The target was a putative MerR family transcriptional regulator from Actinomycetes, possibly a single domain of it.

Target sequence: MQNSNFKIGEVVDQTGLSIPTLRHYDNVGLISPSGRSPGGFRLYSEADVRRVLLVRRMKPLGFTLDQMREFLEAAEILHSSDGVQDSDPAQQARSNAKATLADIREETRTRYEKLRKQIAYAEEFLDLVNTLAS

Starting binder: SPNITLTESQVNQLARLMAILLFIYNELKKNEDDPEARELAARAKKAIGRTYDLLKEAGFTDEEIKAMVYYYENQ

Here is the predicted structure of the unmutated complex.
Amino acid sequence: MQNSNFKIGEVVDQTGLSIPTLRHYDNVGLISPSGRSPGGFRLYSEADVRRVLLVRRMKPLGFTLDQMREFLEAAEILHSSDGVQDSDPAQQARSNAKATLADIREETRTRYEKLRKQIAYAEEFLDLVNTLAS
Amino acid sequence: SPNITLTESQVNQLARLMAILLFIYNELKKNEDDPEARELAARAKKAIGRTYDLLKEAGFTDEEIKAMVYYYENQ
Repeated sequence: MQNSNFKIGEVVDQTGLSIPTLRHYDNVGLISPSGRSPGGFRLYSEADVRRVLLVRRMKPLGFTLDQMREFLEAAEILHSSDGVQDSDPAQQARSNAKATLADIREETRTRYEKLRKQIAYAEEFLDLVNTLAS
Repeated sequence: SPNITLTESQVNQLARLMAILLFIYNELKKNEDDPEARELAARAKKAIGRTYDLLKEAGFTDEEIKAMVYYYENQ
């Protein structure tokens, strides 16, 4: 990797999030840039971009900032402990983090399924109204 | 006169539906890299347009539609 420090515009290009959204995440302490340029511009690391990508999908599904923090903490435990497998505390932390990610993955699936049903209901109702009104 | 006639119940259901679809669409459109979010956002957007077209054909103005949708957004 030639450049591991990204300006906010480059993060927009990689993630599809707006500059105001990225600034908001920094302001509320969800995802803060790892560094600053000498001119004070935000500099995001690859790990910061990974964190943005991880939570990008959660906000539209109605997850809270606290749930997003929990998810990011679990993901960090699994990423940072990948080479630490002989310690009982590290094994317990990895187990807890895996359980957290599994719970969030299942909740994500459930929330998508609810949205799919709401849209399907709307489509069926619109088909019915079109038939009766025509 | 309107091009179609809708019952009061149908109008209320359409306005409520539009409020729900707008919320769903606005929440999903920022994650269109996900194929499932992209599919659902596109379907919601199309259903919003269909709902709007029906209300317009029934004779409602843009301001009336906005007011009805706003009512259901605050339920």

All structures and binding effects below were computed, not measured, and would need confirming by experiment.

## Trial 1

Compared with the starting baseline, the binder carrying Leu17 to Ser and Asp34 to His showed about the same predicted affinity. In helix 1, Leu17 had rested against target Ala122 and Leu126, while serine only grazed Ala122. Loop residue 34 lost its hydrogen bond to target Tyr112. New packing elsewhere may have compensated, and neither mutation was kept.

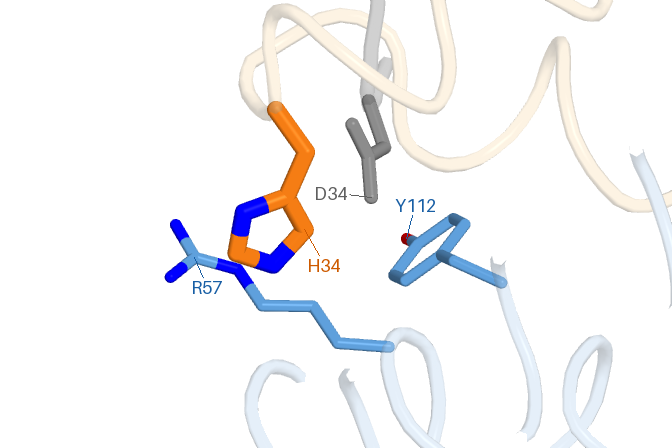
Asp34 to His, with the old side chain gray, the new one orange, and target Arg57 and Tyr112 blue. Throughout, dashed lines are the polar contacts of just the one model drawn; the discussion ignores those that don't recur across predictions.

## Trial 2

With Leu14 to Ile and Leu28 to Ile, the modelled interface was likely equal to the baseline's. These helix 1 leucines had lain against target Phe125 and Leu115, respectively. The isoleucines made lighter contact, perhaps tolerated because they remained hydrophobic. The baseline stood.

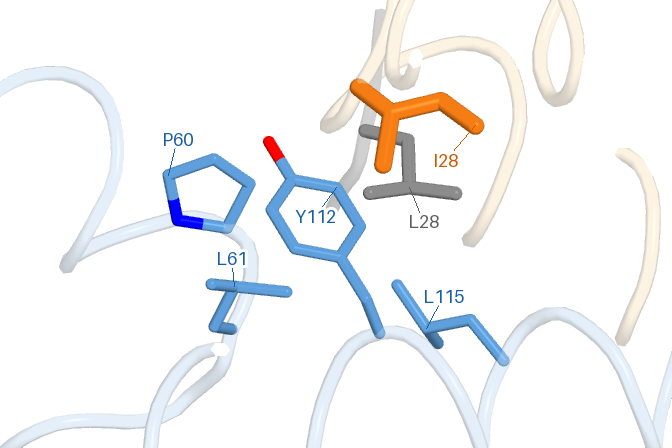
Leu28 to Ile near target Pro60, Leu61, Tyr112 and Leu115.

## Trial 3

Once Lys30 to Glu and Leu54 to Gly were introduced, the binder was predicted to bind much as before. Glu30, in helix 1, formed a backbone hydrogen bond to target Arg56, while glycine gave up helix 2's contact with target Val129. Neither was retained.

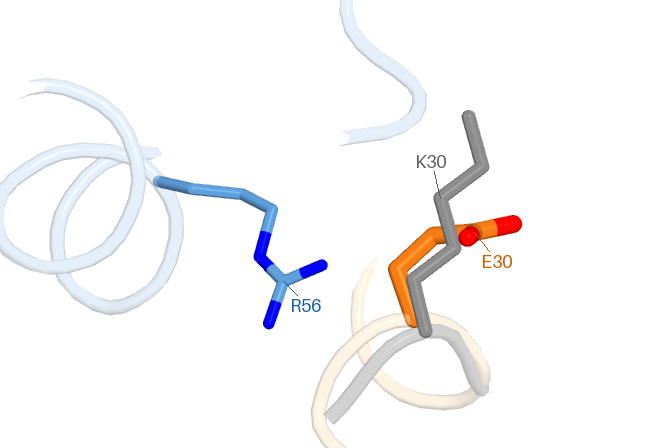
Lys30 to Glu beside target Arg56, with the old binder overlaid on the new pose.

## Trial 4

Under Ile4 to Met, Leu17 to Gln and Ala47 to Leu, the computed interaction was essentially unaffected. Loop residue 4 still met target Ala133, and Gln17 traded contact with target Leu126 for a hydrogen bond to the target's Ala122 backbone. Leu47 added helix 2 packing against target Ile119 and Glu123, possibly offset by the loss of binder Arg43's salt bridge to Glu123. The baseline stayed.

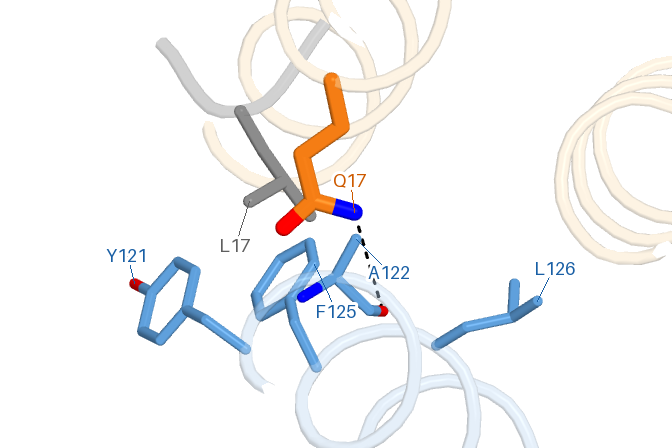
Leu17 to Gln among target Tyr121, Ala122, Phe125 and Leu126.

## Trial 5

For Ile20 to Phe and Tyr70 to Glu, predicted binding was higher. Ile20, in helix 1, had only brushed target Gln118, whereas the larger ring settled against it. Binder Lys30 and Asn31 also gained hydrogen bonds to target Arg56. Position 70, in helix 3, made no lasting contact either way, so Phe20 seemed the likelier contributor, though it was not tested alone. Both entered the baseline.

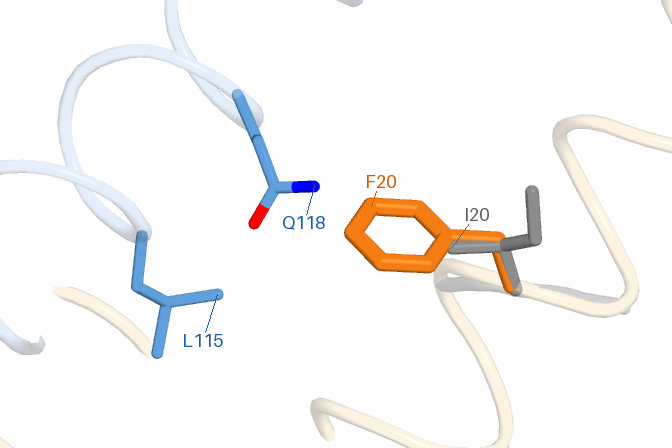
Ile20 to Phe near target Leu115 and Gln118, with the old binder overlaid on the new pose.

## Trial 6

Relative to the baseline, the binder carrying Leu14 to Tyr and Ala37 to Glu showed a large loss of predicted affinity. Leu14 had met target Phe125, and Ala37, in helix 2, had skimmed target Tyr112. The variant could not be placed reliably, leaving no contacts to explain the loss, and was dropped.

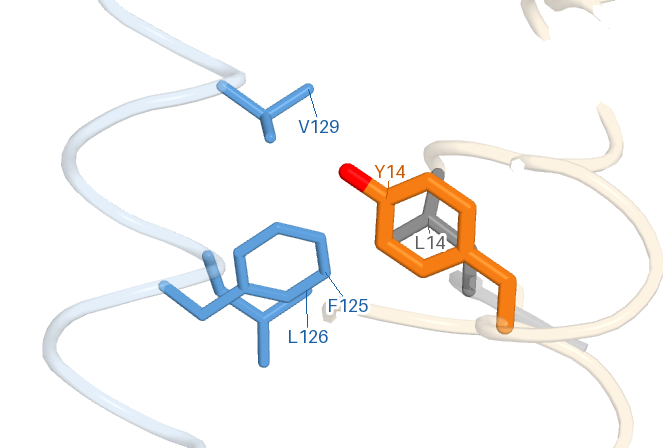
Leu14 to Tyr near target Phe125, Leu126 and Val129.

## Trial 7

With Glu27 to Asp and Glu36 to Asp, the modelled interface was likely better than the baseline's. Asp27, in helix 1, stayed against target Pro60 but lost the salt bridge to target Lys59. Asp36, in helix 2, preserved contacts with target Tyr112 and Arg116, and binder Ile24 regained target Ile119. These shifts did not clearly explain the gain. Both mutations were carried forward.

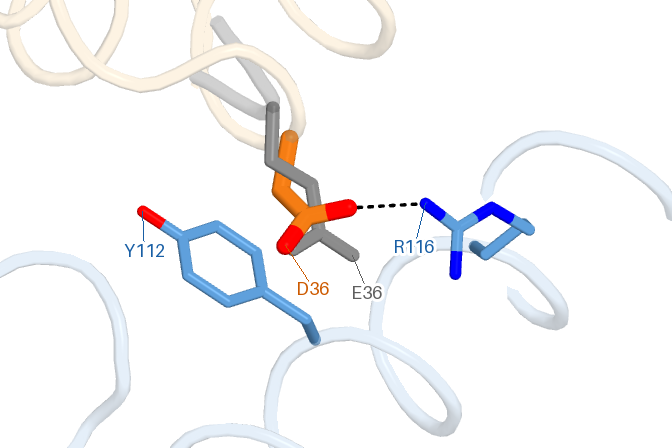
Glu36 to Asp beside target Tyr112 and Arg116.

## Trial 8

Once Leu6 to Thr and Asp27 to Ile were introduced, the binder was expected to bind far more loosely. Ile27 still met target Pro60, but loop residue 6 lost its faint contact with target Val129 and Ala133, and binder Ile4 also left Ala133. That end of the interface may have loosened. Both were discarded.

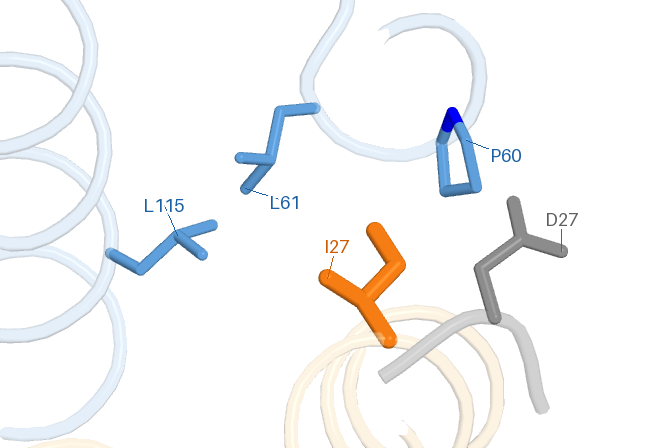
Asp27 to Ile near target Pro60, Leu61 and Leu115.

## Trial 9

Under Asp33 to Glu and Glu39 to Ala, the computed interaction was disfavoured. Loop residue 33 lost its salt bridge to target Arg57, and helix 2 lost those from Glu39 and Asp36 to target Arg116. Poorer charge pairing was a plausible cause, and the baseline stood.

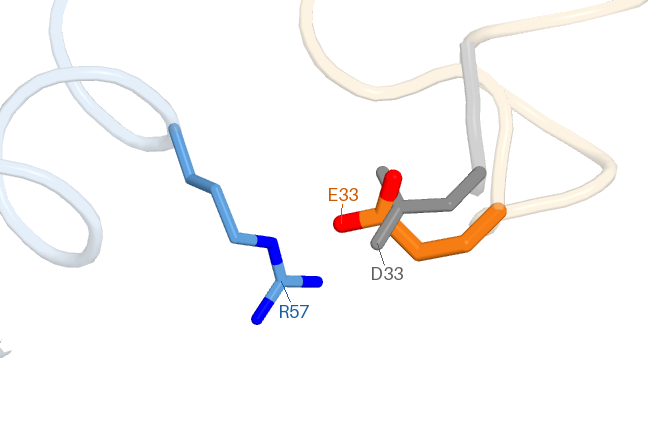
Asp33 to Glu beside target Arg57.

## Trial 10

For Leu21 to Ala and Ala37 to Gly, predicted binding was much lower. The original residues had only light contact with target Ala122 and Tyr112, respectively, and the variant found no dependable placement. Lost bulk in helix 1 or glycine's flexibility in helix 2 may have unsettled the binder. Neither was kept.

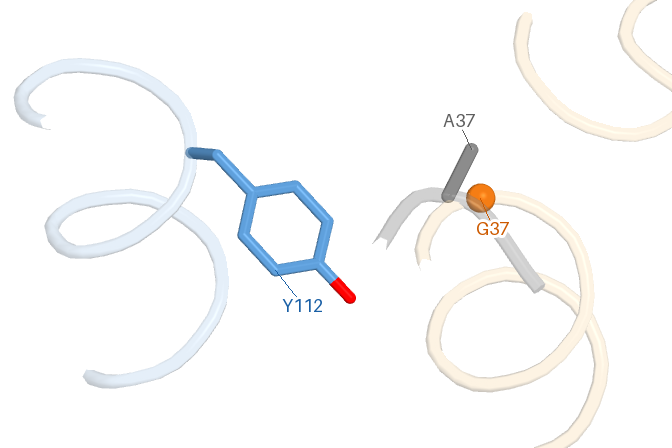
Ala37 to Gly beside target Tyr112.

## Trial 11

Against the baseline, the binder carrying Asp33 to Glu and Asp34 to Tyr showed a large drop in predicted affinity. The aspartates had bonded to target Arg57 and Tyr112. Glu33 instead reached target Ser18 and Thr21, and Tyr34 hydrogen-bonded to target Tyr25. Helix 1 lost contacts with target Arg56, Pro60 and Ile119, suggesting that the bulkier loop displaced it. The variant was set aside.

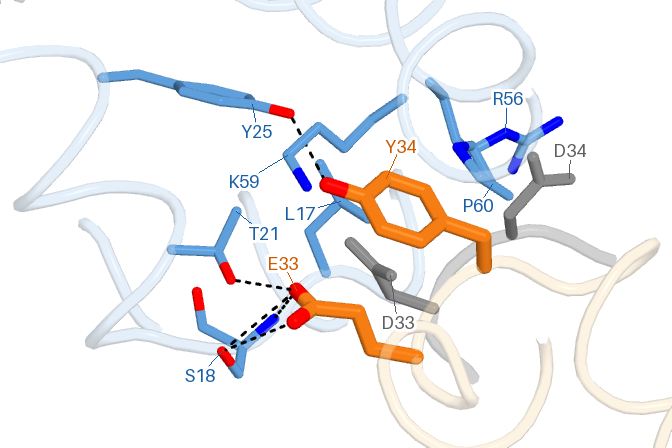
Asp33 to Glu and Asp34 to Tyr near target Ser18, Thr21, Tyr25 and Arg56, with the old binder overlaid on the new pose.

## Trial 12

With Leu14 to Arg and Glu39 to Asp, the modelled interface was likely far worse than the baseline's. No trustworthy arrangement emerged. A charge may have been unsuitable where leucine had met target Phe125, or the shorter acid may have fallen short of target Arg116. The baseline remained.

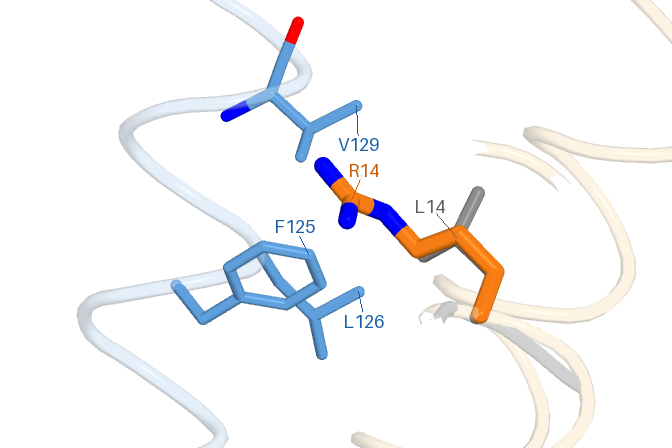
Leu14 to Arg near target Phe125, Leu126 and Val129, with the variant overlaid on the earlier pose.

## Trial 13

Once Ile4 to Met, Ile24 to Glu and Ala37 to Ile were introduced, the binder was predicted to bind more loosely. Met4 held on to target Ala133, and Ile37 reached target Pro60. Position 24, in helix 1, kept target Leu115 but lost Ile119, perhaps because a carboxylate suited that hydrophobic patch poorly. Several contacts with target Arg56 also disappeared. None was retained.

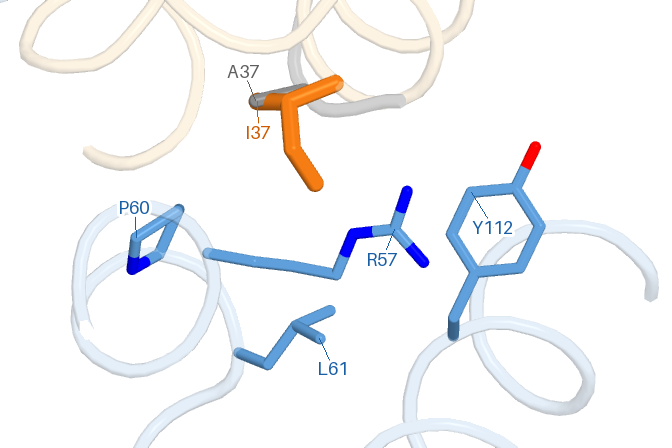
Ala37 to Ile near target Arg57, Pro60 and Tyr112, with the old binder overlaid on the new pose.

## Trial 14

Under Leu28 to Asn, Ala37 to Val and Arg43 to Tyr, the computed interaction was strongly disfavoured. Leu28 had covered target Pro60 and Leu115, and Arg43, in helix 2, had paired with target Glu123. Removing that hydrophobic surface and charge may have mattered, but the variant's placement was too uncertain to tell. It was dropped.

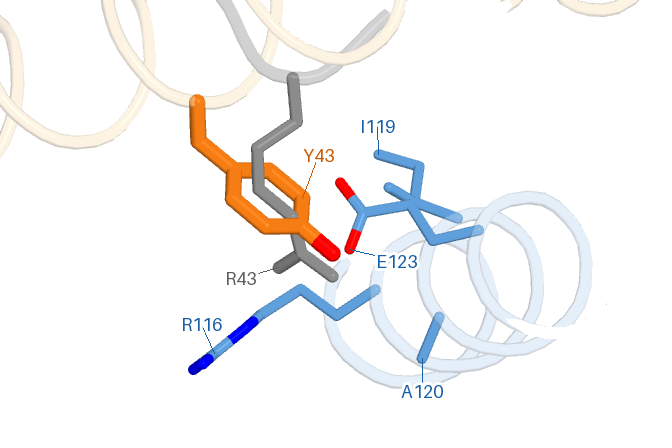
Arg43 to Tyr near target Arg116, Ile119 and Glu123.

## Trial 15

For Ile24 to Leu, Asp27 to Glu and Ala37 to Tyr, predicted binding was higher. Leu24 preserved packing with target Leu115 and Ile119, and Glu27 reached target Lys59 as well as Pro60. Where alanine had hardly met the target, Tyr37 lay against its Arg57, Pro60 and Tyr112 and hydrogen-bonded to the Arg57 backbone. A ring tipped with a hydroxyl plausibly suited this space, though its contribution was not isolated. All three joined the baseline.

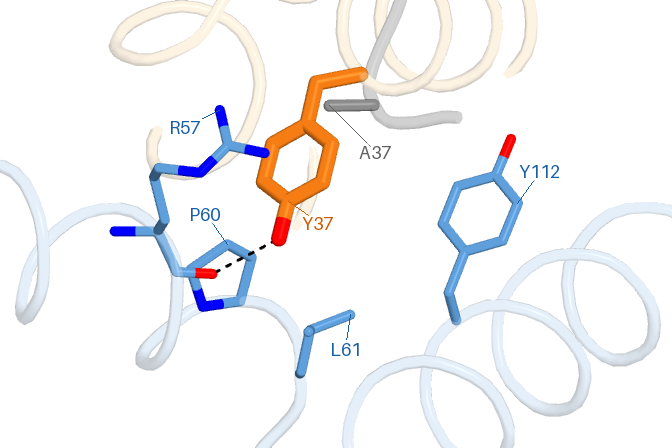
Ala37 to Tyr among target Arg57, Pro60, Leu61 and Tyr112.

## Trial 16

Compared with the baseline, the binder carrying Leu14 to Gln, Leu28 to Met and Arg43 to Ala showed a large loss of predicted affinity. The positions still touched target Phe125, Pro60 and Ile119, respectively. Arg43's salt bridge to target Glu123 vanished, although binder Arg50 took it up. Helix 1 also lost other packing against target Gln118, Phe125 and Leu126, which may have contributed. None was kept.

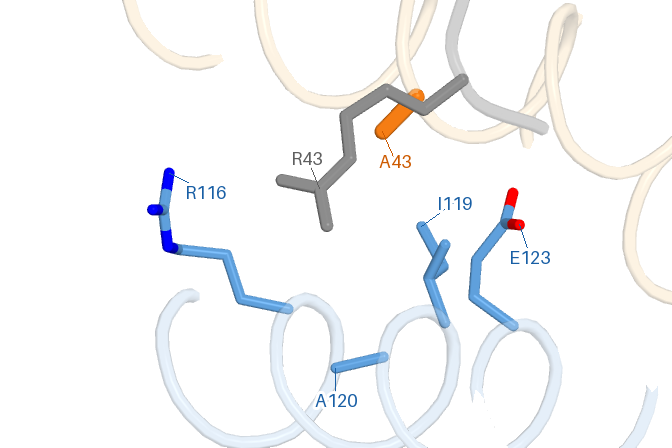
Arg43 to Ala near target Arg116, Ile119 and Glu123.

## Final design

The best design came from trial 15 and was predicted to bind far better than the start, with a confidently modelled interface. It carried Ile20 to Phe, Ile24 to Leu, Glu36 to Asp, Ala37 to Tyr and Tyr70 to Glu.

Final binder: SPNITLTESQVNQLARLMAFLLFLYNELKKNEDDPDYRELAARAKKAIGRTYDLLKEAGFTDEEIKAMVEYYENQ

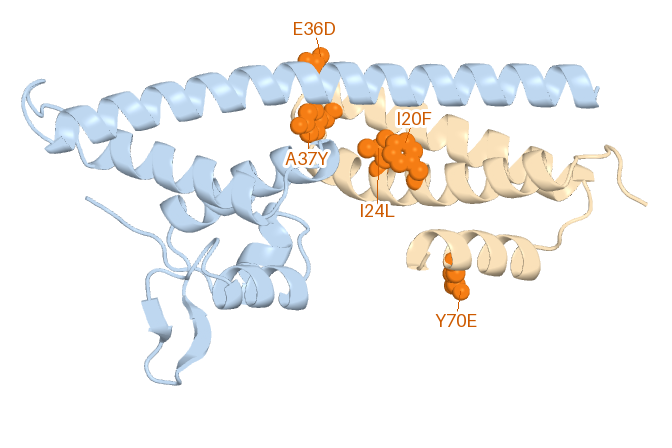
The final complex, with the target pale blue, the binder pale orange and side chains changed from the start as orange spheres.

## What the predictions favoured

The predictions favoured hydrophobic binder side chains along the target's Tyr112 to Ala133 stretch, chiefly Leu14, Phe20, Leu24 and Leu40, while positions 17 and 54 seemed more forgiving. Tyr37 linked that stretch to target Arg57 and Pro60. Around this packing, binder Lys30 and Asn31 hydrogen-bonded to target Arg56, the short acids Asp33 and Asp34 paired with target Arg56 and Arg57, and binder Arg43 and Arg50 paired with target Glu123 and Asp127.

Because mutations always came in groups, the cautions remained inferences. The predictions argued against polar or charged residues at binder position 14, an acid at 24, longer side chains at 33 and 34, and removal of Arg43. At position 37, variants with Glu, Gly, Val or Ile all fared worse, and tyrosine was the only replacement found in an improved design.